# Nanobody design against a Seleniivibrio ArsR family regulator

The target was an ArsR family transcriptional regulator from Seleniivibrio.

Target sequence: MTQLDSAVEIIKSIADRNRMRILLMLNKRPMCVCELDAVLGIALSTISAHLKQMRSAGVITSEKDGRWVIYRISDDTSIRTIVSSLSGQLYDDTQVVEDLKMIDGISREECAKK

Starting nanobody, numbered sequentially: QVQLVESGGGLVQAGGSLRLSCAASGFTFSSNNMRWYRQAPGKEREWVAAITASTGATYYADSVKGRFTISRDNAKNTVYLQMNSLKPEDTAVYYCNVVVQYSPYDTSKYWGQGTQVTVSA

Backbone model:
């Protein structure tokens, strides 16, 4: 895969309203699927498919932490630069502001209780 | 047609309690997360609470944690908000909300008409 092909796959992986929201939420802190579900309100299978697309393009990574799979933005410098630029453009967007505010009231421990 | 109908609002003294209900129809209730929002006069609408369909997990804005409890009854297609230890700052129109997914790429937000909650000092 060429550098051009990789760059295209990165952009394609975030060119969706919900994947952009996931990107910006993970930019604030690492999160599990159930926390993302609480904010997005879409099917868990759809969230999982979104995360798979973003992970396959190298935009996000995941790891197990006990019973949780935790997703985070990749440490890759080019990815971080893209995310920083999008964050700077969208900091006052109504949907993005609401998403980031809801994260403050959400914890993965609450997901486990139910 | 998606419909959300809130009820249970009213006038209550500070320290009192109210239970709001939201009757839902026109979508698969048991498969969708449900949320409560509120809007005080002259202010932007703010998120209050959410309950997930997947695990039944509940989440709250910091301003209501420990005082409000969201719950759902899938058999009655109804979501509830139990509001305890009410404060004048809780005075607002309370709205029920759902995001309905029609495909992986197509969702719509729906709102009820709202129910007024007034908490007097």
């Amino acid at each position: 895969m060429t550098q051009l092909d990789s760059a295209v796959e990165i952009i394609k992986s975030i060119a969706d309203r919900n994947r952009m929201r996931i990107l910006l939420m993970l930019n604030k802190r690492p999160m599990c699927v159930c926390e993302l579900d609480a904010v997005l309100g879409i099917a868990l299978s759809t969230i999982s498919a979104h995360l798979k697309q973003m992970r396959s393009a190298g935009v996000i990574t995941s790891e197990k932490d006990g019973r949780w799979v935790i997703y985070r933005i990749s440490d890759d410098t080019s990815i971080r630069t893209i995310v920083s630029s999008l964050s700077g453009q969208l900091y006052d967007d109504t949907q993005v502001v609401e998403d980031l505010k809801m994260i403050d009231g959400i914890s993965r421990e609450e997901c486990a209780k139910k | 047609q998606v419909q959300l109908v809130e009820s249970g609002g009213g006038l209550v003294q500070a320290g009192g309690s109210l239970r709001l209900s939201c009757a839902a129809s026109g979508f698969t209730f048991s498969s969708n997360n449900m949320r409560w929002y509120r809007q005080a006069p002259g202010k932007e609408r703010e998120w209050v609470a959410a309950i997930t369909a997947s695990t039944g997990a509940t989440y709250y804005a910091d301003s209501v944690k420990g005082r409000f409890t969201i719950s759902r009854d899938n058999a009655k297609n109804t979501v509830y908000l139990q509001m305890n230890s009410l404060k004048p700052e809780d005075t607002a129109v309370y709205y029920c909300n759902v995001v309905v997914q029609y495909s992986p790429y197509d969702t719509s937000k729906y709102w009820g008409q709202g129910t007024q909650v007034t908490v007097s000092a």

All structures and binding outcomes here were computed predictions, and none was measured.

## CDR3 and its neighbors in CDR1 and CDR2

The first candidate made the change Y105S in the binder's CDR3, where the tyrosine only grazed target D16. It was predicted to be a better binder and became the parent sequence. The serine had no lasting contact with the target, but binder R35 gained a salt bridge to target E98. Removing a bulky, little-used ring may have let the binder settle differently.

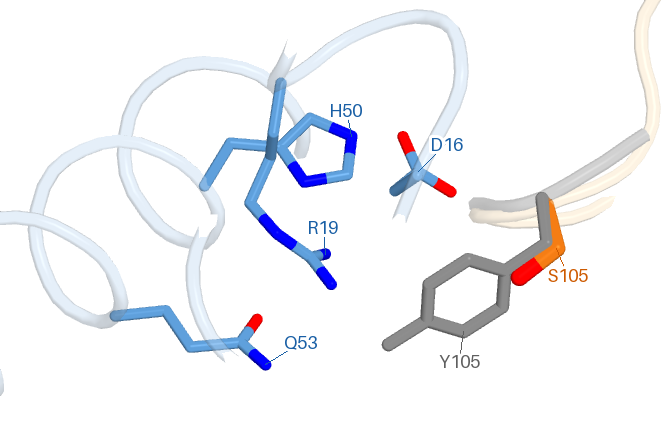
Y105S, with the old side chain in gray, the new one in orange and target D16, R19, H50 and Q53 in blue. Only one of the repeated predictions is pictured each time, with dashes for its possible hydrogen bonds; a bond that most other predictions lack is treated as absent in the text.

Q101Y replaced a CDR3 glutamine that lay against target I42 and hydrogen-bonded to T46 and the backbone of A43. As a result, much predicted affinity was lost, and the change was dropped. The tyrosine rested against I42 and A43 and still bonded to T46, but the backbone bond was gone. That bond probably depended on the size and geometry of the glutamine amide.

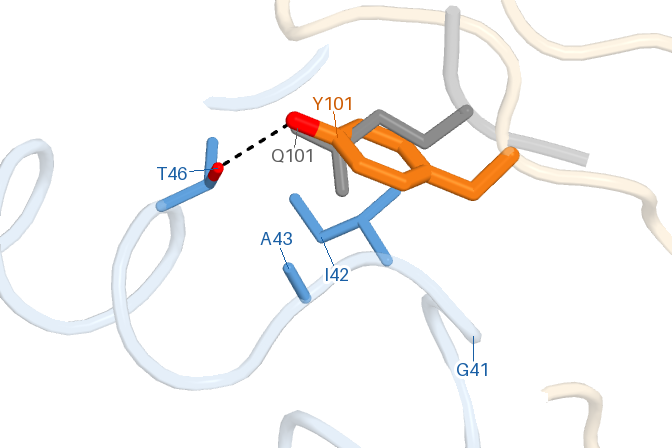
Q101Y beside target G41, I42, A43 and T46.

In CDR1, binder N33 hydrogen-bonded to both the side chain and the backbone of target D37. What N33S did to modeled binding, relative to the parent sequence, was reduce it, so asparagine stayed. The serine only brushed target G41, and binder W47 lost its contact with target G105. Serine was probably too short to reach D37.

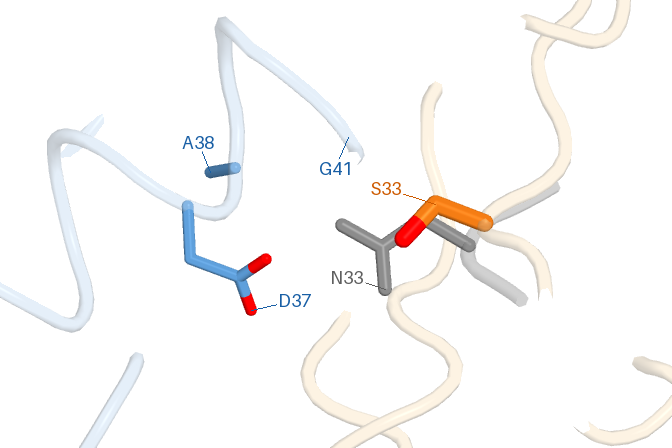
N33S beside target D37, A38 and G41.

Y59L altered a CDR2 tyrosine that lay across target A38, I106 and E110. Predicted binding strength seemed level with the parent sequence, which was retained. Leucine kept the contacts with A38 and I106, suggesting that nonpolar packing was the main job here. Elsewhere, binder T55 traded target K114 for packing and a backbone bond with C111, while binder R35 came near the like-charged target R21. Binder N33 lost its bond to the side chain of target D37, and binder W47 left target G105, so gains and losses may have canceled.

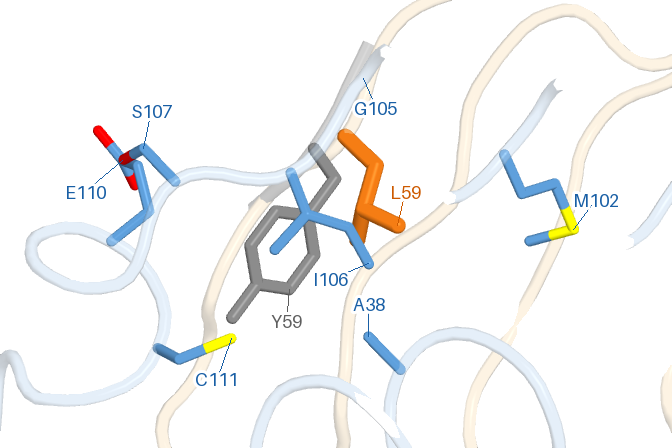
Y59L with target residues including A38, I106, E110 and C111.

V99I enlarged a CDR3 valine that lightly touched target L40 and G41. The candidate was rated a worse binder in the prediction and was set aside. Isoleucine made the same faint contacts, which left the decline unexplained.

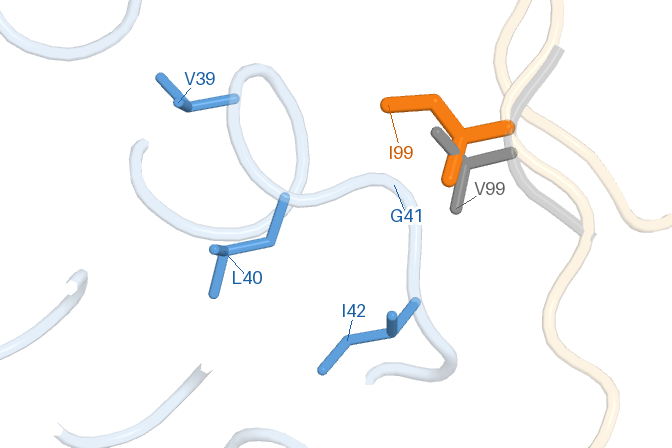
V99I beside target V39, L40, G41 and I42.

Farther along CDR3, binder T107 had only a glancing contact with target I42. With T107D, predicted affinity was gained, and this candidate became the parent sequence, carrying Y105S with it. The aspartate hydrogen-bonded to target N18 and sat more firmly against I42. A carboxylate is a good acceptor for an asparagine amide, so it likely gave the loop an extra anchor.

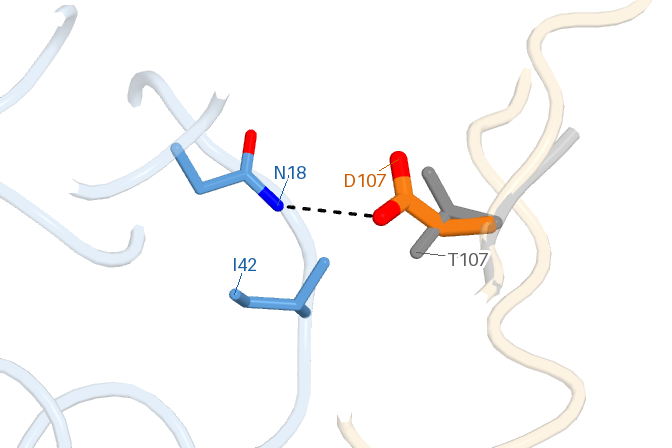
T107D beside target N18 and I42.

## The CDR2 turn

Binder S54 donated a hydrogen bond to target D37. The change S54T did essentially nothing to computed binding and was not kept. Threonine gave up that bond and leaned against target L44, so a small nonpolar contact may have compensated for the polar one.

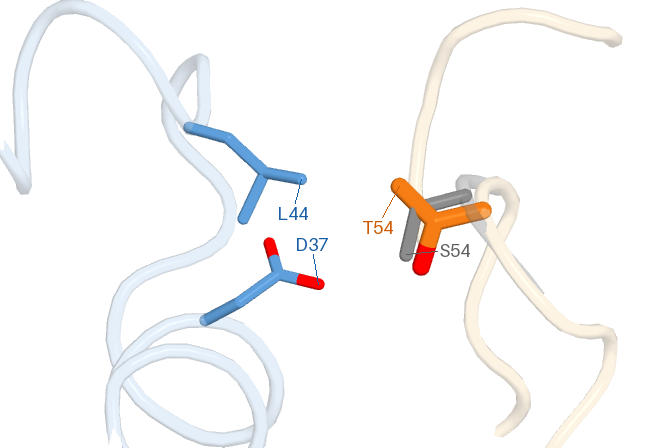
S54T beside target D37 and L44.

T55N replaced a CDR2 threonine resting against target K114. Modeled binding strength appeared to match that of the parent sequence, which stood. Asparagine kept the K114 contact and added a hydrogen bond to the backbone of target C111. So near the end of the target chain, that bond may have been too exposed to water to add much.

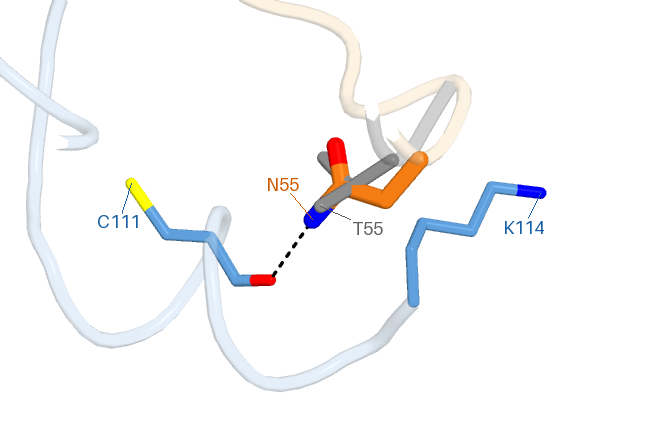
T55N beside target C111 and K114.

Next came G56D, at a binder glycine on the fringe of target K114. It was predicted to be a neutral change and was not carried forward. The aspartate remained just as marginal and formed no salt bridge with the lysine, which probably explained why its charge brought nothing.

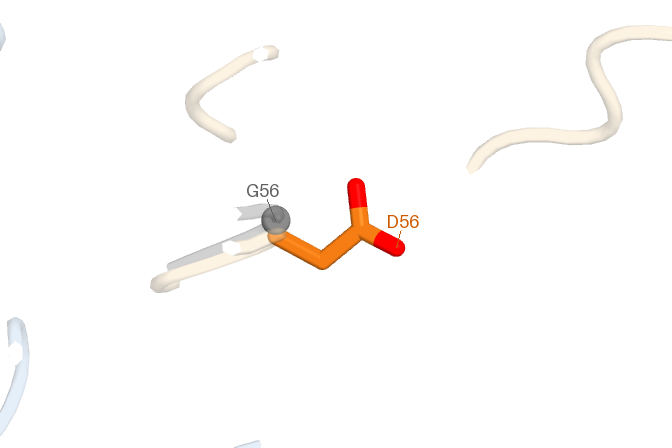
G56D, with no target residue close enough to be drawn.

## Binder positions near the target's A38, Q95 and E98

R35Y changed a CDR1 arginine that, in the current parent sequence, hydrogen-bonded to the backbone of target V39. Affinity was predicted to rise as a result, and the change joined the parent sequence. The tyrosine hydrogen-bonded to the backbone at target A38 and G41 and lay against A38 and M102. Binder V99 also closed in on target G41. The site appeared to suit a ring that could cover nonpolar surface while its hydroxyl reached the main chain.

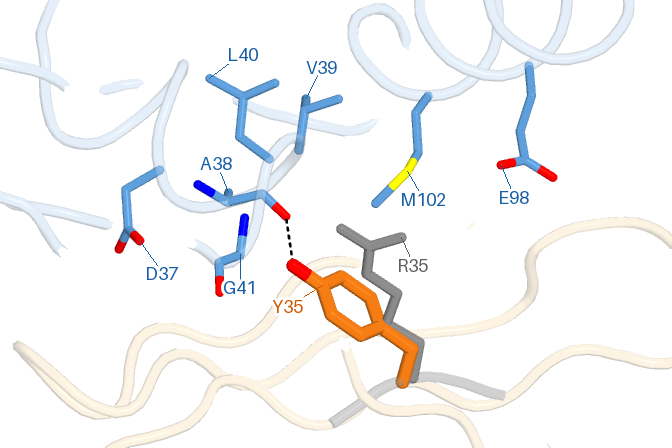
R35Y with target residues including A38, V39, G41 and M102.

Binder K109, in CDR3, hydrogen-bonded to target Q95 and formed a salt bridge with E98. Reversing its charge with K109E left predicted binding about where it was, and the lysine was retained. The glutamate found no stable partner, while binder Y59 gained contact with target G105 and binder V99 eased away from target G41. The lysine's bonds evidently counted for little, perhaps because water competed for them.

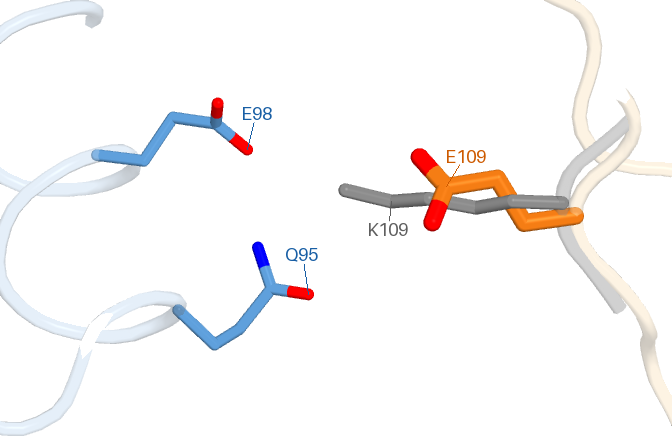
K109E beside target Q95 and E98.

## CDR2 positions facing the target's C-terminus, and the contacts at A43 and D37

A57N altered a CDR2 alanine that skimmed target E110 and C111. Its computed binding strength seemed even with the parent sequence, so it was not adopted. The asparagine hydrogen-bonded to the backbone of E110. As at binder position 55, an extra bond in this area may have merely replaced one with water.

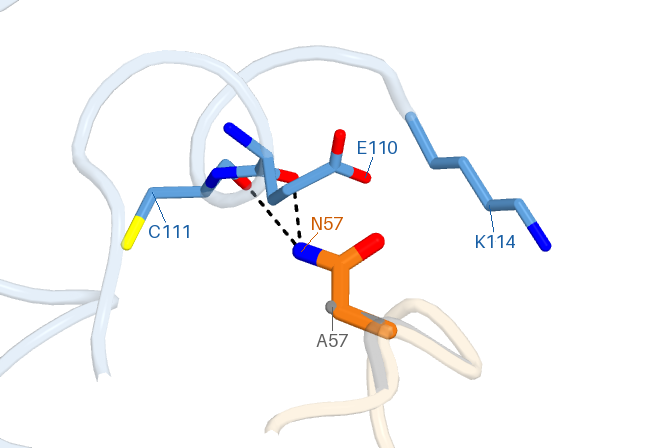
A57N beside target E110, C111 and K114.

Q101L returned to the binder glutamine that bonded to target T46 and the A43 backbone. The prediction marked it as a far worse binder, and it was discarded. Leucine touched I42 and T46 but could form neither hydrogen bond. Binder Y35 also lost contact with target M102, as did binder V99 with target G41. Both leucine and tyrosine lacked the A43 backbone bond, which suggested that packing could not substitute for it.

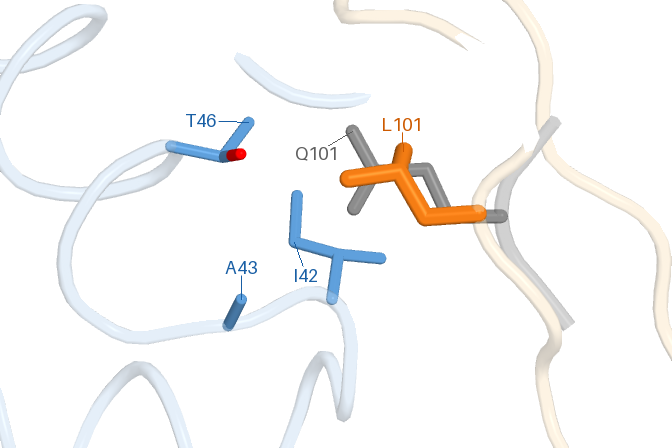
Q101L beside target I42, A43 and T46.

N33P replaced the binder asparagine that gripped target D37 through side chain and backbone and rested against G41. Predicted affinity fell sharply as a result, and the parent sequence stayed. The complex could not be modeled reliably, so the new contacts were unknown. Proline, like serine, lacks the side-chain amide that held D37, and its rigid ring may also have distorted the binder's backbone.

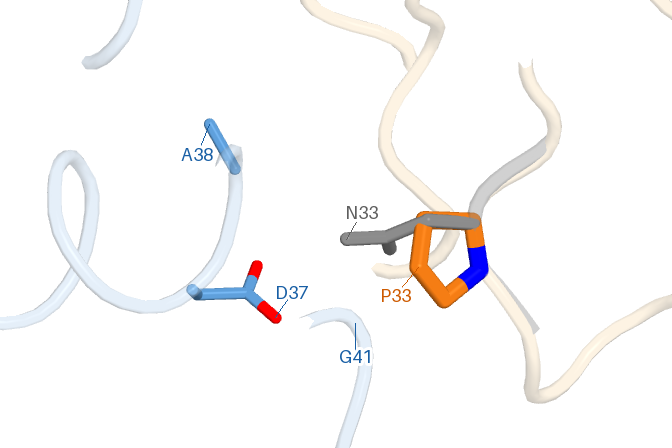
N33P laid onto the parent sequence's pose, beside target D37, A38 and G41.

Binder T58, in CDR2, made only slight contact with target E110. T58R had almost no effect on modeled binding and was not retained. Despite its opposite charge, the arginine stayed just as loosely associated with E110, probably because this position faced mostly solvent.

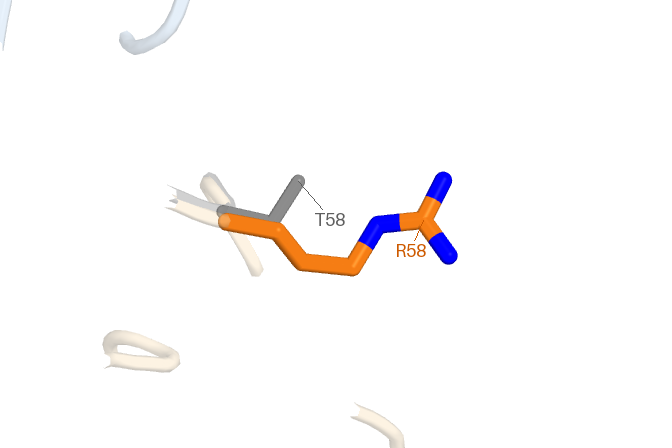
T58R, with no target residue close enough to be drawn.

T58P changed the same binder threonine at the margin of target E110. Binding strength was predicted to be similar to that of the parent sequence, which was again kept. Proline only grazed target E110 and K114. Tolerance of two such different residues suggested that this position contributed little.

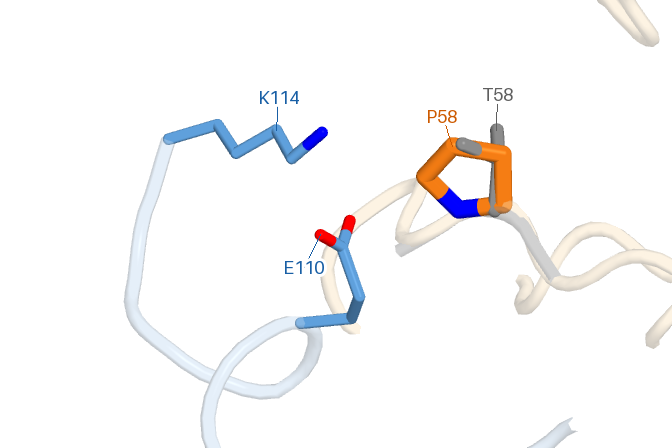
T58P beside target E110 and K114.

## What the predictions favored for this target

The best design combined R35Y, Y105S and T107D. It was predicted to bind far better than the starting nanobody, and its interface was modeled with confidence.

Final sequence: QVQLVESGGGLVQAGGSLRLSCAASGFTFSSNNMYWYRQAPGKEREWVAAITASTGATYYADSVKGRFTISRDNAKNTVYLQMNSLKPEDTAVYYCNVVVQYSPSDDSKYWGQGTQVTVSA

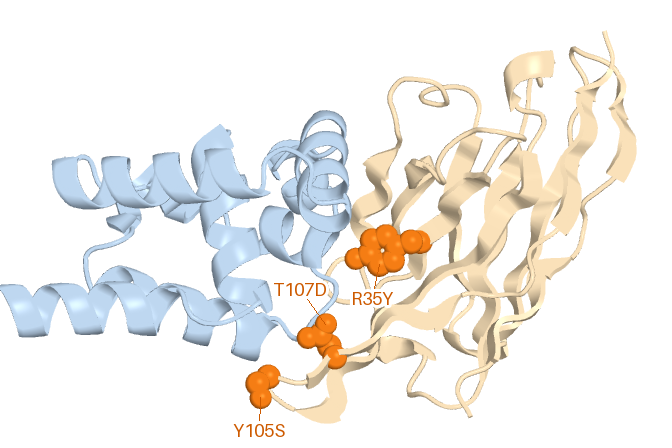
The final complex, with the target in pale blue, the binder in pale orange and the side chains that differ from the start as orange spheres.

The predictions favored a binder that hydrogen-bonded along the target's D37 to T46 stretch, especially to its backbone. That called for amides at binder N33, facing target D37, and at binder Q101, facing target A43 and T46. Binder position 35 did better with tyrosine, which joined backbone bonds to packing against target A38 and M102. Aspartate at binder position 107 added a link to target N18, and a small serine was preferred to tyrosine at binder position 105.

Around this core, binder position 59 accepted either tyrosine or leucine against target A38 and I106. Binder W47 lay against target M102 and G105, and binder T52 against target A38, but neither was varied.

The changes to avoid, by these predictions, were replacing the amides at binder positions 33 and 101 and enlarging binder V99 to isoleucine. The changes tried at binder positions 54 to 58 offered no predicted gain, even when they added hydrogen bonds, and the salt bridge from binder K109 to target E98 appeared dispensable.